# Designing a minibinder against a capsular polysaccharide biosynthesis protein

The target was a capsular polysaccharide biosynthesis protein, or possibly one domain of it. Its site combined a helical surface with neighbouring strands and loops, offering both hydrophobic and acidic side chains.

Target sequence: MKKLIVDLDGTLTQANTSDYRNVLPRLDVIEQLREYHQLGFEIVISTARNMRTYEGNVGKINIHTLPIITEWLDKHQVPYDEILVGKPWCGHDGFYIDDRAVRPSEFASMNLEEIHQLFEKEKSCS

Starting 72-residue binder: SENKIDRLSDQYTKEVKERAKEVYRKAKATGETEVYSDDDGTTIKVEIRGKYAYIYVIHNGNESLIKLEVDN

Backbone model:
């Protein structure tokens, strides 16, 4: 089993903006994502969208956020198999740390072997 | 295929996943939106749009959407 866990805002979209219906796509990331999907990777979109707005209330996120997400993803023909809302939000000045993560620009420009080399380099620091 | 439901969303129990398959089979058979709700906080909705089924699962405050191709 192989999955990609993919962020939405700032990763598949060009901006982290509240104009969610009209935000422009990051086509380089989406094109690479299509390649991985054809190779058999399942695509899970995991997003913190509107977690601040609704103070982590998943029921409100379901009503107001998920239909907008599916409409945008389908409009831009993003391959996806699952959407998870409710990802913890880092706050204004926080960030995610993960030994199996790559930045969107790295994903778009690097092949799988190069990405694995990044992960192997991280292992050598321990 | 509906086997995708088993592989996705590790946060759901086998029981919730089996219920989602049942709702999906109903929606596939009728071509219409099917909804299930119970007193345990589970809601499952399946919509058919073209060749795709959109399966919304809400359980214990968690929500996911599963998209799968019908009849392949």
């Amino acid at each position: 089993m192989k999955k990609l866990i993919v962020d939405l805002d700032g990763t598949l979209t060009q901006a982290n903006t509240s104009d969610y219906r009209n935000v422009l796509p990051r086509l380089d990331v989406i094109e690479q994502l299509r390649e991985y999907h054809q190779l058999g990777f399942e695509i899970v979109i995991s997003t913190a969208r509107n977690m601040r707005t609704y103070e982590g209330n998943v029921g409100k996120i379901n009503i107001h956020t998920l239909p907008i997400i599916t409409e945008w993803l389908d409009k831009h023909q993003v391959p996806y198999d699952e959407i998870l809302v409710g990802k913890p939000w880092c706050g204004h000045d926080g960030f995610y740390i993960d030994d199996r993560a790559v930045r969107p620009s790295e994903f778009a420009s690097m092949n799988l072997e190069e990405i694995h080399q990044l992960f192997e380099k991280e292992k050598s620091c321990s | 295929s509906e086997n995708k439901i088993d592989r996705l969303s590790d946060q759901y129990t086998k029981e919730v996943k089996e219920r989602a398959k049942e709702v999906y089979r109903k929606a596939k058979a009728t071509g219409e939106t099917e909804v299930y709700s119970d007193d345990d906080g589970t809601t499952i909705k399946v919509e058919i749009r073209g060749k795709y089924a959109y399966i919304y699962v809400i359980h214990n405050g968690n929500e996911s959407l599963i998209k799968l191709e019908v009849d392949n």

All structures and binding outcomes were computed, and none was measured experimentally.

## 1. Serine 64 to alanine

Binder Ser64, in strand 4, rested against target Glu82. The alanine variant was predicted to bind less strongly than the starting design. It could not be placed reliably on the target, so any role for the lost hydroxyl remained uncertain.

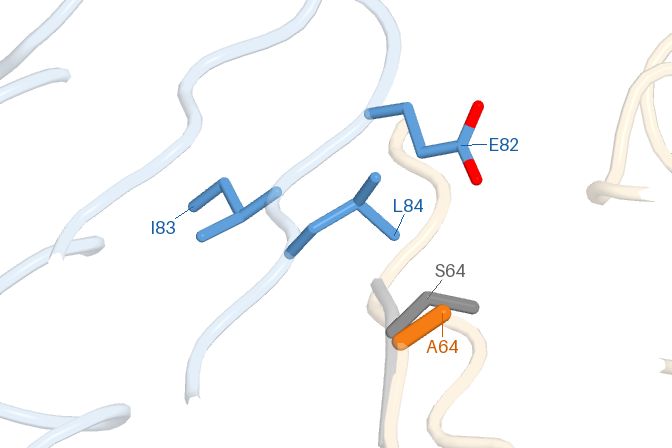
Serine 64 to alanine beside target Glu82, Ile83 and Leu84, with the old side chain gray, the new one orange and target residues blue. Each close-up shows one of several predicted models, with close polar atoms joined by dashes; the description keeps to bonds found in a majority of the models.

## 2. Leucine 8 to glutamate, tyrosine 54 to phenylalanine

The binder's loop residue Leu8 touched target Asp81, and its Tyr54, in strand 3, hydrogen-bonded to target Asp74. With both changes applied, predicted binding was reduced. No dependable pose emerged; an acid near target Asp81 or the missing hydroxyl could have been responsible.

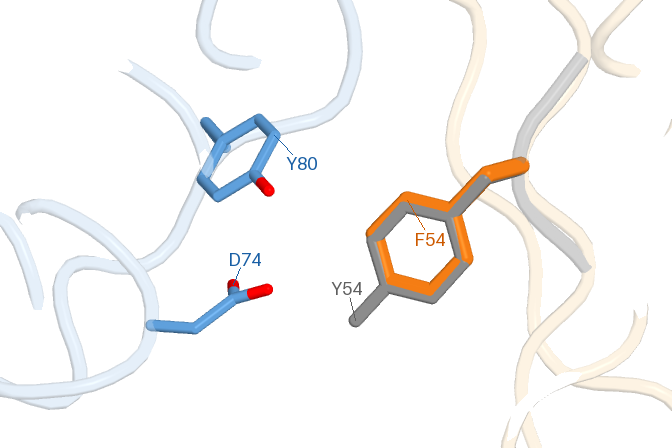
Tyrosine 54 to phenylalanine, overlaid on the earlier pose, near target Asp74 and Tyr80.

## 3. Arginine 7 to lysine, tyrosine 56 to valine

Binder Arg7, in helix 1, formed a salt bridge with target Glu42, while binder Tyr56, in strand 3, lay against target Leu66. Affinity was expected to decrease. The binding geometry was unresolved, though either shorter side chain might have struggled to reach its partner.

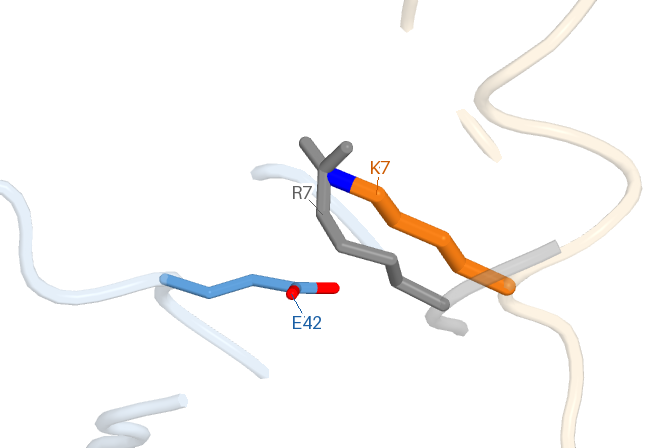
Arginine 7 to lysine near target Glu42.

## 4. Arginine 7 to threonine, tyrosine 56 to phenylalanine, isoleucine 58 to histidine

The original residues met target Glu42, Leu66 and Asn62, respectively. Together, the changes greatly weakened modelled binding. Threonine cannot form a salt bridge, a plausible cost, but no trustworthy complex was available to check this.

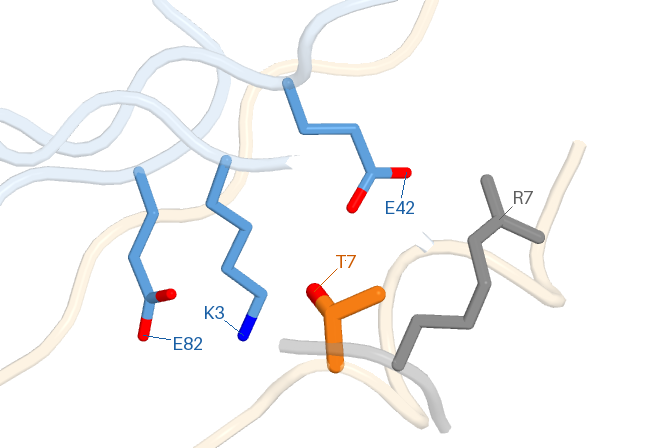
Arginine 7 to threonine, overlaid on the earlier pose, near target Lys3, Glu42 and Glu82.

## 5. Arginine 7 to lysine, glycine 61 to tyrosine, glutamate 63 to tyrosine

Binder Arg7 paired with target Glu42, and the binder's loop residue Gly61 grazed target Val58. Binder Glu63, in strand 4, sat against target Val58, Asn62, Leu66 and Val85. With these changes in place, computed binding was far weaker. The variant found no clear placement, perhaps because the added rings crowded this patch.

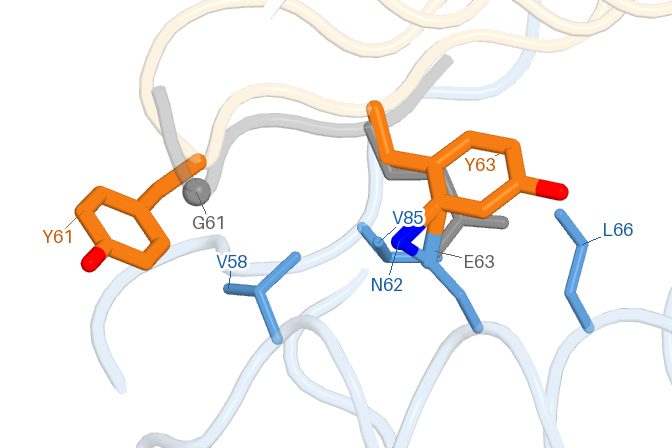
Glutamate 63 and glycine 61 to tyrosine near target Val58, Asn62, Leu66 and Val85.

## 6. Aspartate 10 to serine, glutamate 63 to tyrosine, lysine 67 to tyrosine

Binder Asp10, in a loop, brushed target Lys3, and binder Glu63 occupied the patch around target Val58. Binder Lys67, in strand 4, formed a salt bridge with target Asp74 and met target Tyr80 and Asp81. The changes made a much poorer predicted binder, with no settled pose. Losing the salt bridge or adding bulk at position 63 may have contributed.

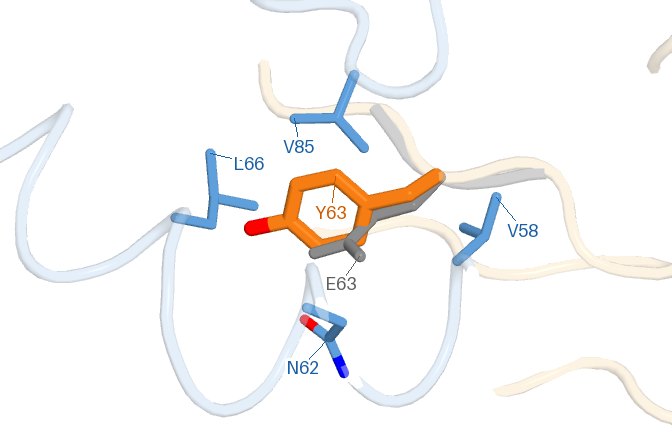
Glutamate 63 to tyrosine, overlaid on the earlier pose, near target Val58, Asn62, Leu66 and Val85.

## 7. Leucine 8 to tryptophan, serine 64 to tyrosine

Binder Leu8 and Ser64 contacted target Asp81 and Glu82, respectively. The variant was predicted to bind far less strongly than the starting design, still the best design so far. Its placement was uncertain, but large aromatic groups possibly fitted poorly beside these acids.

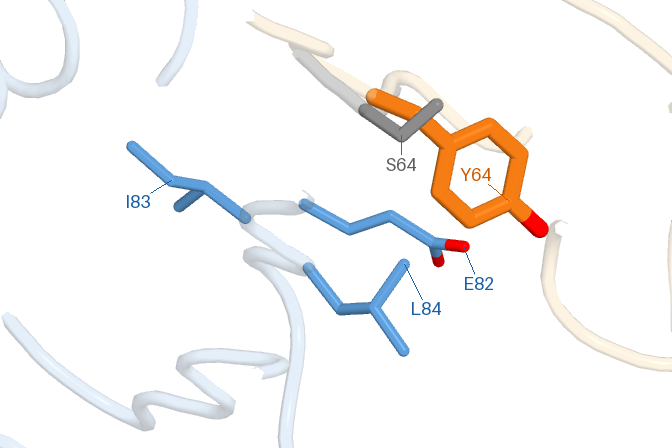
Serine 64 to tyrosine near target Glu82, Ile83 and Leu84.

## 8. Glutamine 11 to leucine, glutamate 63 to leucine

Binder Gln11, in a loop, skimmed target Leu84, while binder Glu63 held a charge against the largely hydrophobic patch around target Val58. With both leucines introduced, predicted binding was enhanced, and both were carried forward.

Binder Leu63 kept the contacts with target Val58, Asn62, Leu66 and Val85, reached target Ile61, and made a backbone hydrogen bond with Val85. Binder Leu11 had no lasting contact. A better hydrophobic match at position 63 was thus the likelier cause, although neither change was tested alone.

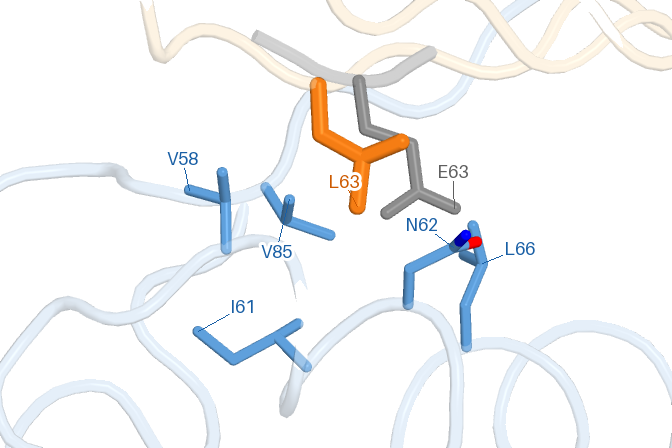
Glutamate 63 to leucine among target Val58, Ile61, Asn62, Leu66 and Val85.

## 9. Leucine 8 to arginine, leucine 68 to isoleucine

Binder Leu8 now only grazed target Glu82, and binder Leu68, in strand 4, had no stable target partner. Affinity was expected to stay about level, and neither change was kept.

Binder Arg8 formed salt bridges with target Glu42 and Asp81, while binder Ile68 stayed unengaged. However, binder Lys4 lost its bridge to Asp81, and binder Arg7 its backbone hydrogen bond to target Lys3, so gains and losses probably cancelled.

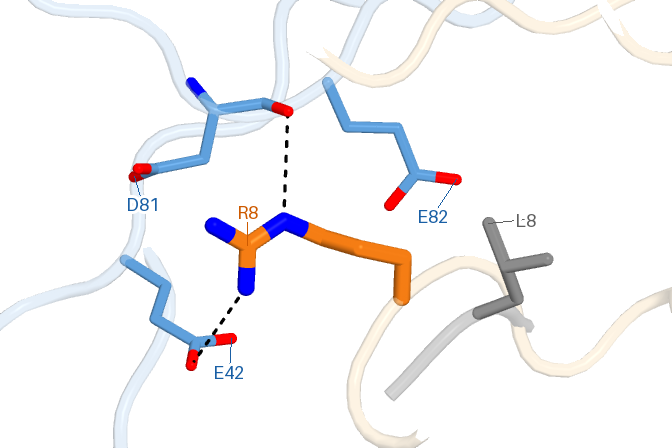
Leucine 8 to arginine near target Glu42, Asp81 and Glu82.

## 10. Leucine 65 to histidine

Binder Leu65, in strand 4, nestled against target Leu66 and Ile83 and paired with the latter's backbone. Histidine sharply weakened modelled binding and left no reliable pose. A polar ring presumably suited this hydrophobic spot poorly and may have disturbed the strand pairing.

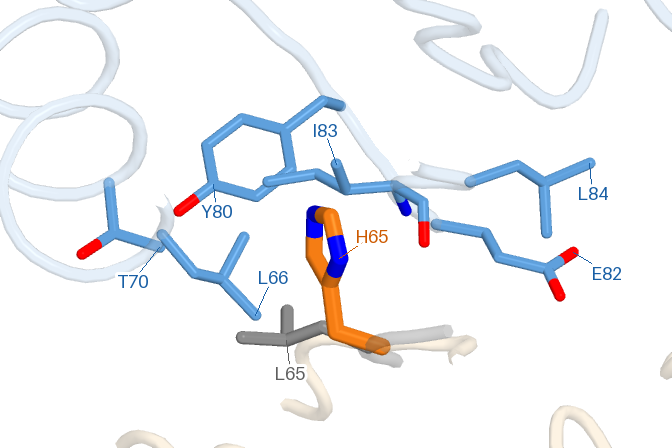
Leucine 65 to histidine, overlaid on the earlier pose, near target Leu66, Thr70 and Ile83.

## 11. Lysine 4 to tyrosine

Binder Lys4, in helix 1, formed a salt bridge with target Asp81. With tyrosine in place, computed binding was weaker than for the best design so far. The ring lay against target Glu42 and Asp81, but packing apparently could not replace charge pairing. Binder Arg7 also lost its backbone bond to target Lys3.

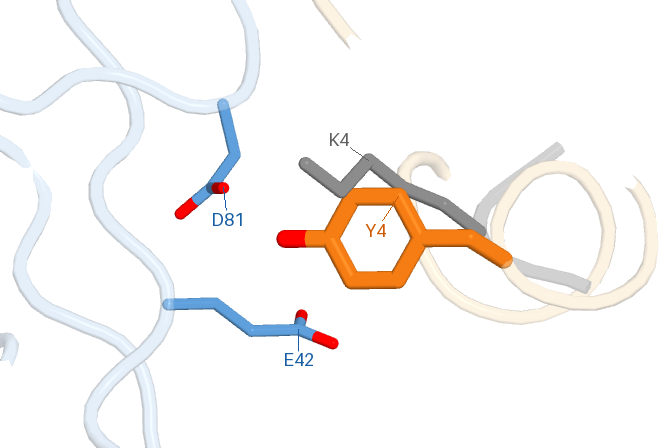
Lysine 4 to tyrosine near target Glu42 and Asp81.

## 12. Leucine 8 to methionine, serine 64 to alanine, isoleucine 66 to methionine

Binder Leu8 and Ser64 lightly touched the target strand around Glu82, and binder Ile66, in strand 4, pressed against that glutamate. The changes made a better predicted binder, and all three were carried forward.

The new side chains made only glancing contacts. Binder Ser9 gained a backbone hydrogen bond to target Glu82, while binder Arg7 lost its own to target Lys3, suggesting a small repositioning. No single change could be credited, and alanine 64 alone had been unfavorable in the starting design.

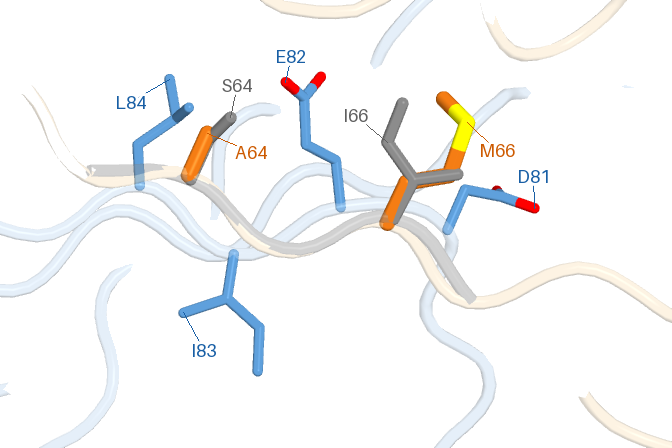
Serine 64 to alanine and isoleucine 66 to methionine along target Asp81 to Leu84.

## 13. Tyrosine 12 to phenylalanine

Binder Tyr12, in a loop, had no persistent target contact. The variant was predicted to bind more strongly and became the best design so far. Phenylalanine was equally unengaged, although binder Leu65 regained contact with target Thr70. The contacts offered no direct explanation.

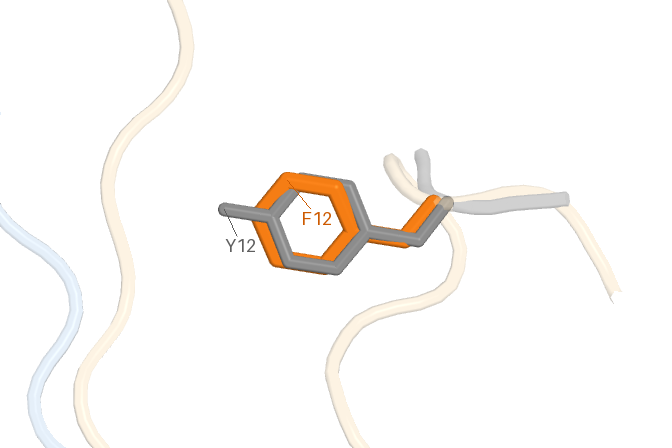
Tyrosine 12 to phenylalanine, with no target residue close enough to draw.

## 14. Arginine 7 to glutamate, arginine 49 to threonine, tyrosine 54 to glutamate

Binder Arg7 engaged target Met1 and Glu42, binder Arg49 in strand 2 brushed target Thr70, and binder Tyr54 hydrogen-bonded to target Asp74. With the changes applied, predicted binding was greatly reduced.

Binder Glu7 put a negative charge near target Glu42, binder Glu54 lost the Asp74 bond, and binder Thr49 made no steady contact. Repulsion and lost polar bonds probably acted together.

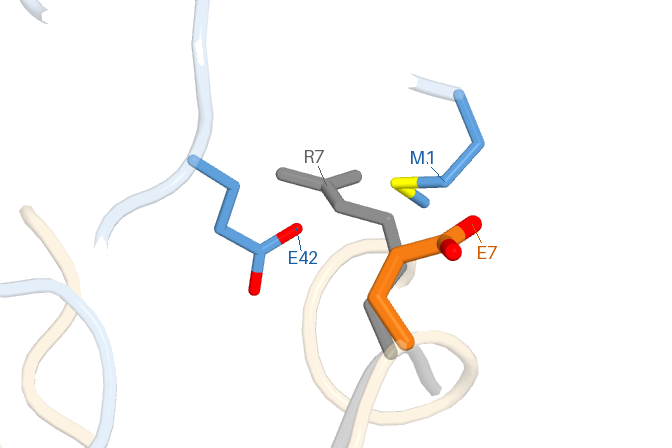
Arginine 7 to glutamate near target Met1 and Glu42.

## 15. Alanine 29 to glutamate

Binder Ala29, in helix 2, lay away from the interface. Affinity was expected to remain about the same, and the change was not kept. The glutamate also found no target partner, which likely explained the result.

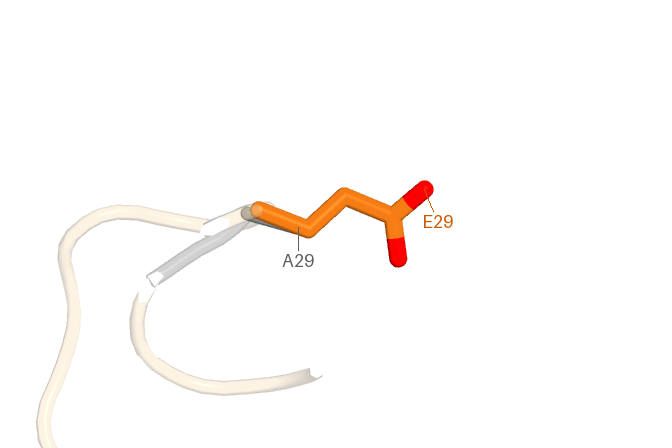
Alanine 29 to glutamate, with no target residue near enough to show.

## 16. Arginine 49 to lysine, isoleucine 58 to methionine, leucine 65 to glutamate

Binder Arg49 grazed target Thr70, binder Ile58 in strand 3 met target Asn62, and binder Leu65 lay against target Leu66, Thr70 and Ile83. The changes weakened modelled binding.

Binder Glu65 kept the strand pairing and hydrogen-bonded to target Thr70 but lost target Leu66. Binder Met58 still met Asn62, binder Lys49 had no firm contact, and binder Leu63 lost target Val58 and Ile61. The new bond apparently did not repay the lost hydrophobic packing.

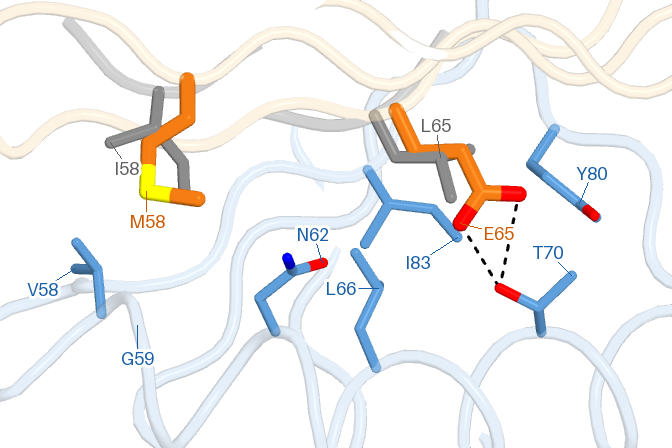
Leucine 65 to glutamate and isoleucine 58 to methionine near target Asn62, Leu66, Thr70 and Ile83.

## 17. Lysine 4 to tyrosine, arginine 7 to lysine

Binder Lys4 and Arg7 formed salt bridges with target Asp81 and Glu42, respectively. With both replaced, computed binding was weaker. Binder Tyr4 offered Asp81 only a hydrogen bond, while binder Lys7 kept its bridge but lost target Met1. As in variant 11, the missing charge at position 4 probably mattered.

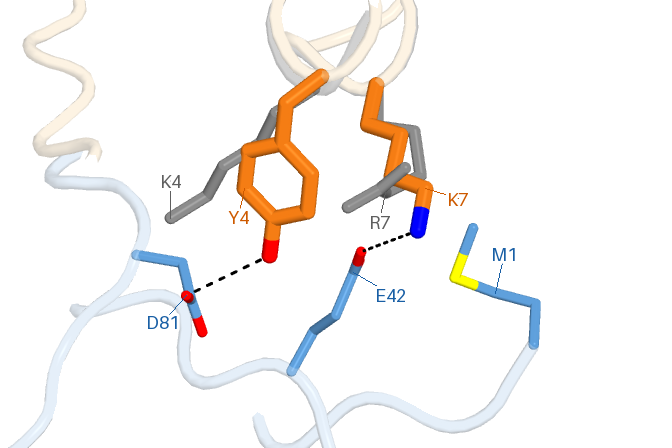
Arginine 7 to lysine and lysine 4 to tyrosine near target Met1, Glu42 and Asp81.

## 18. Lysine 4 to arginine, arginine 7 to tyrosine, serine 9 to lysine

Alongside those same salt bridges, the binder's loop residue Ser9 made a backbone hydrogen bond to target Glu82. Relative to the best design so far, the changes made a much poorer predicted binder.

Binder Arg4 bridged both target Glu42 and Asp81, binder Tyr7 touched only target Met1, and binder Lys9 kept the backbone bond while reaching target Leu84. One shared arginine may have been a poor substitute for a separate partner at each acid.

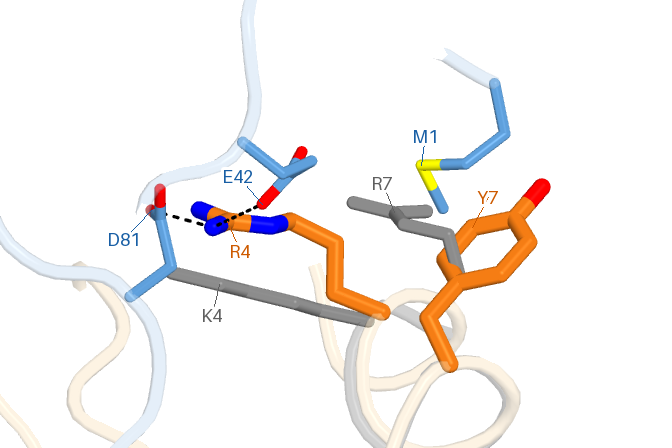
Arginine 7 to tyrosine and lysine 4 to arginine near target Met1, Glu42 and Asp81.

## The final design and what the target wants

Variant 13 was the overall best, with far better predicted binding than the start. It carried Met8, Leu11, Phe12, Leu63, Ala64 and Met66.

Final sequence: SENKIDRMSDLFTKEVKERAKEVYRKAKATGETEVYSDDDGTTIKVEIRGKYAYIYVIHNGNLALMKLEVDN

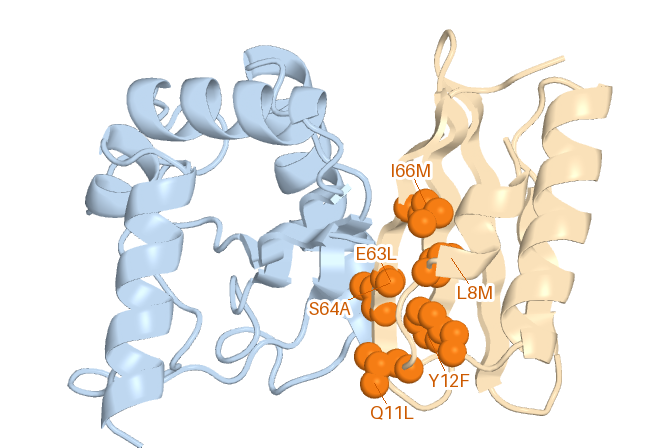
The final complex, with the target pale blue, the binder pale orange and side chains that differ from the start as orange spheres.

The predictions favored a binder strand paired with the target's backbone, with position 65 bonding to target Ile83 and position 67 to target Asp81. Leucines at binder positions 63 and 65 covered the hydrophobic surface between the target's helix and strand, flanked by binder Tyr56 and Ile58.

Around this core, they favored partners for the target's acids: binder Lys4 for Asp81, binder Arg7 for Glu42, and binder Lys67 and Tyr54 for Asp74. Among these polar positions, only 4 was changed alone, so the evidence for the others was less direct.

They disfavored histidine or glutamate at binder position 65, loss of positive charge at 4 or 7, and combinations placing acids near the target's acids or large aromatic rings at 8, 61, 63 or 64.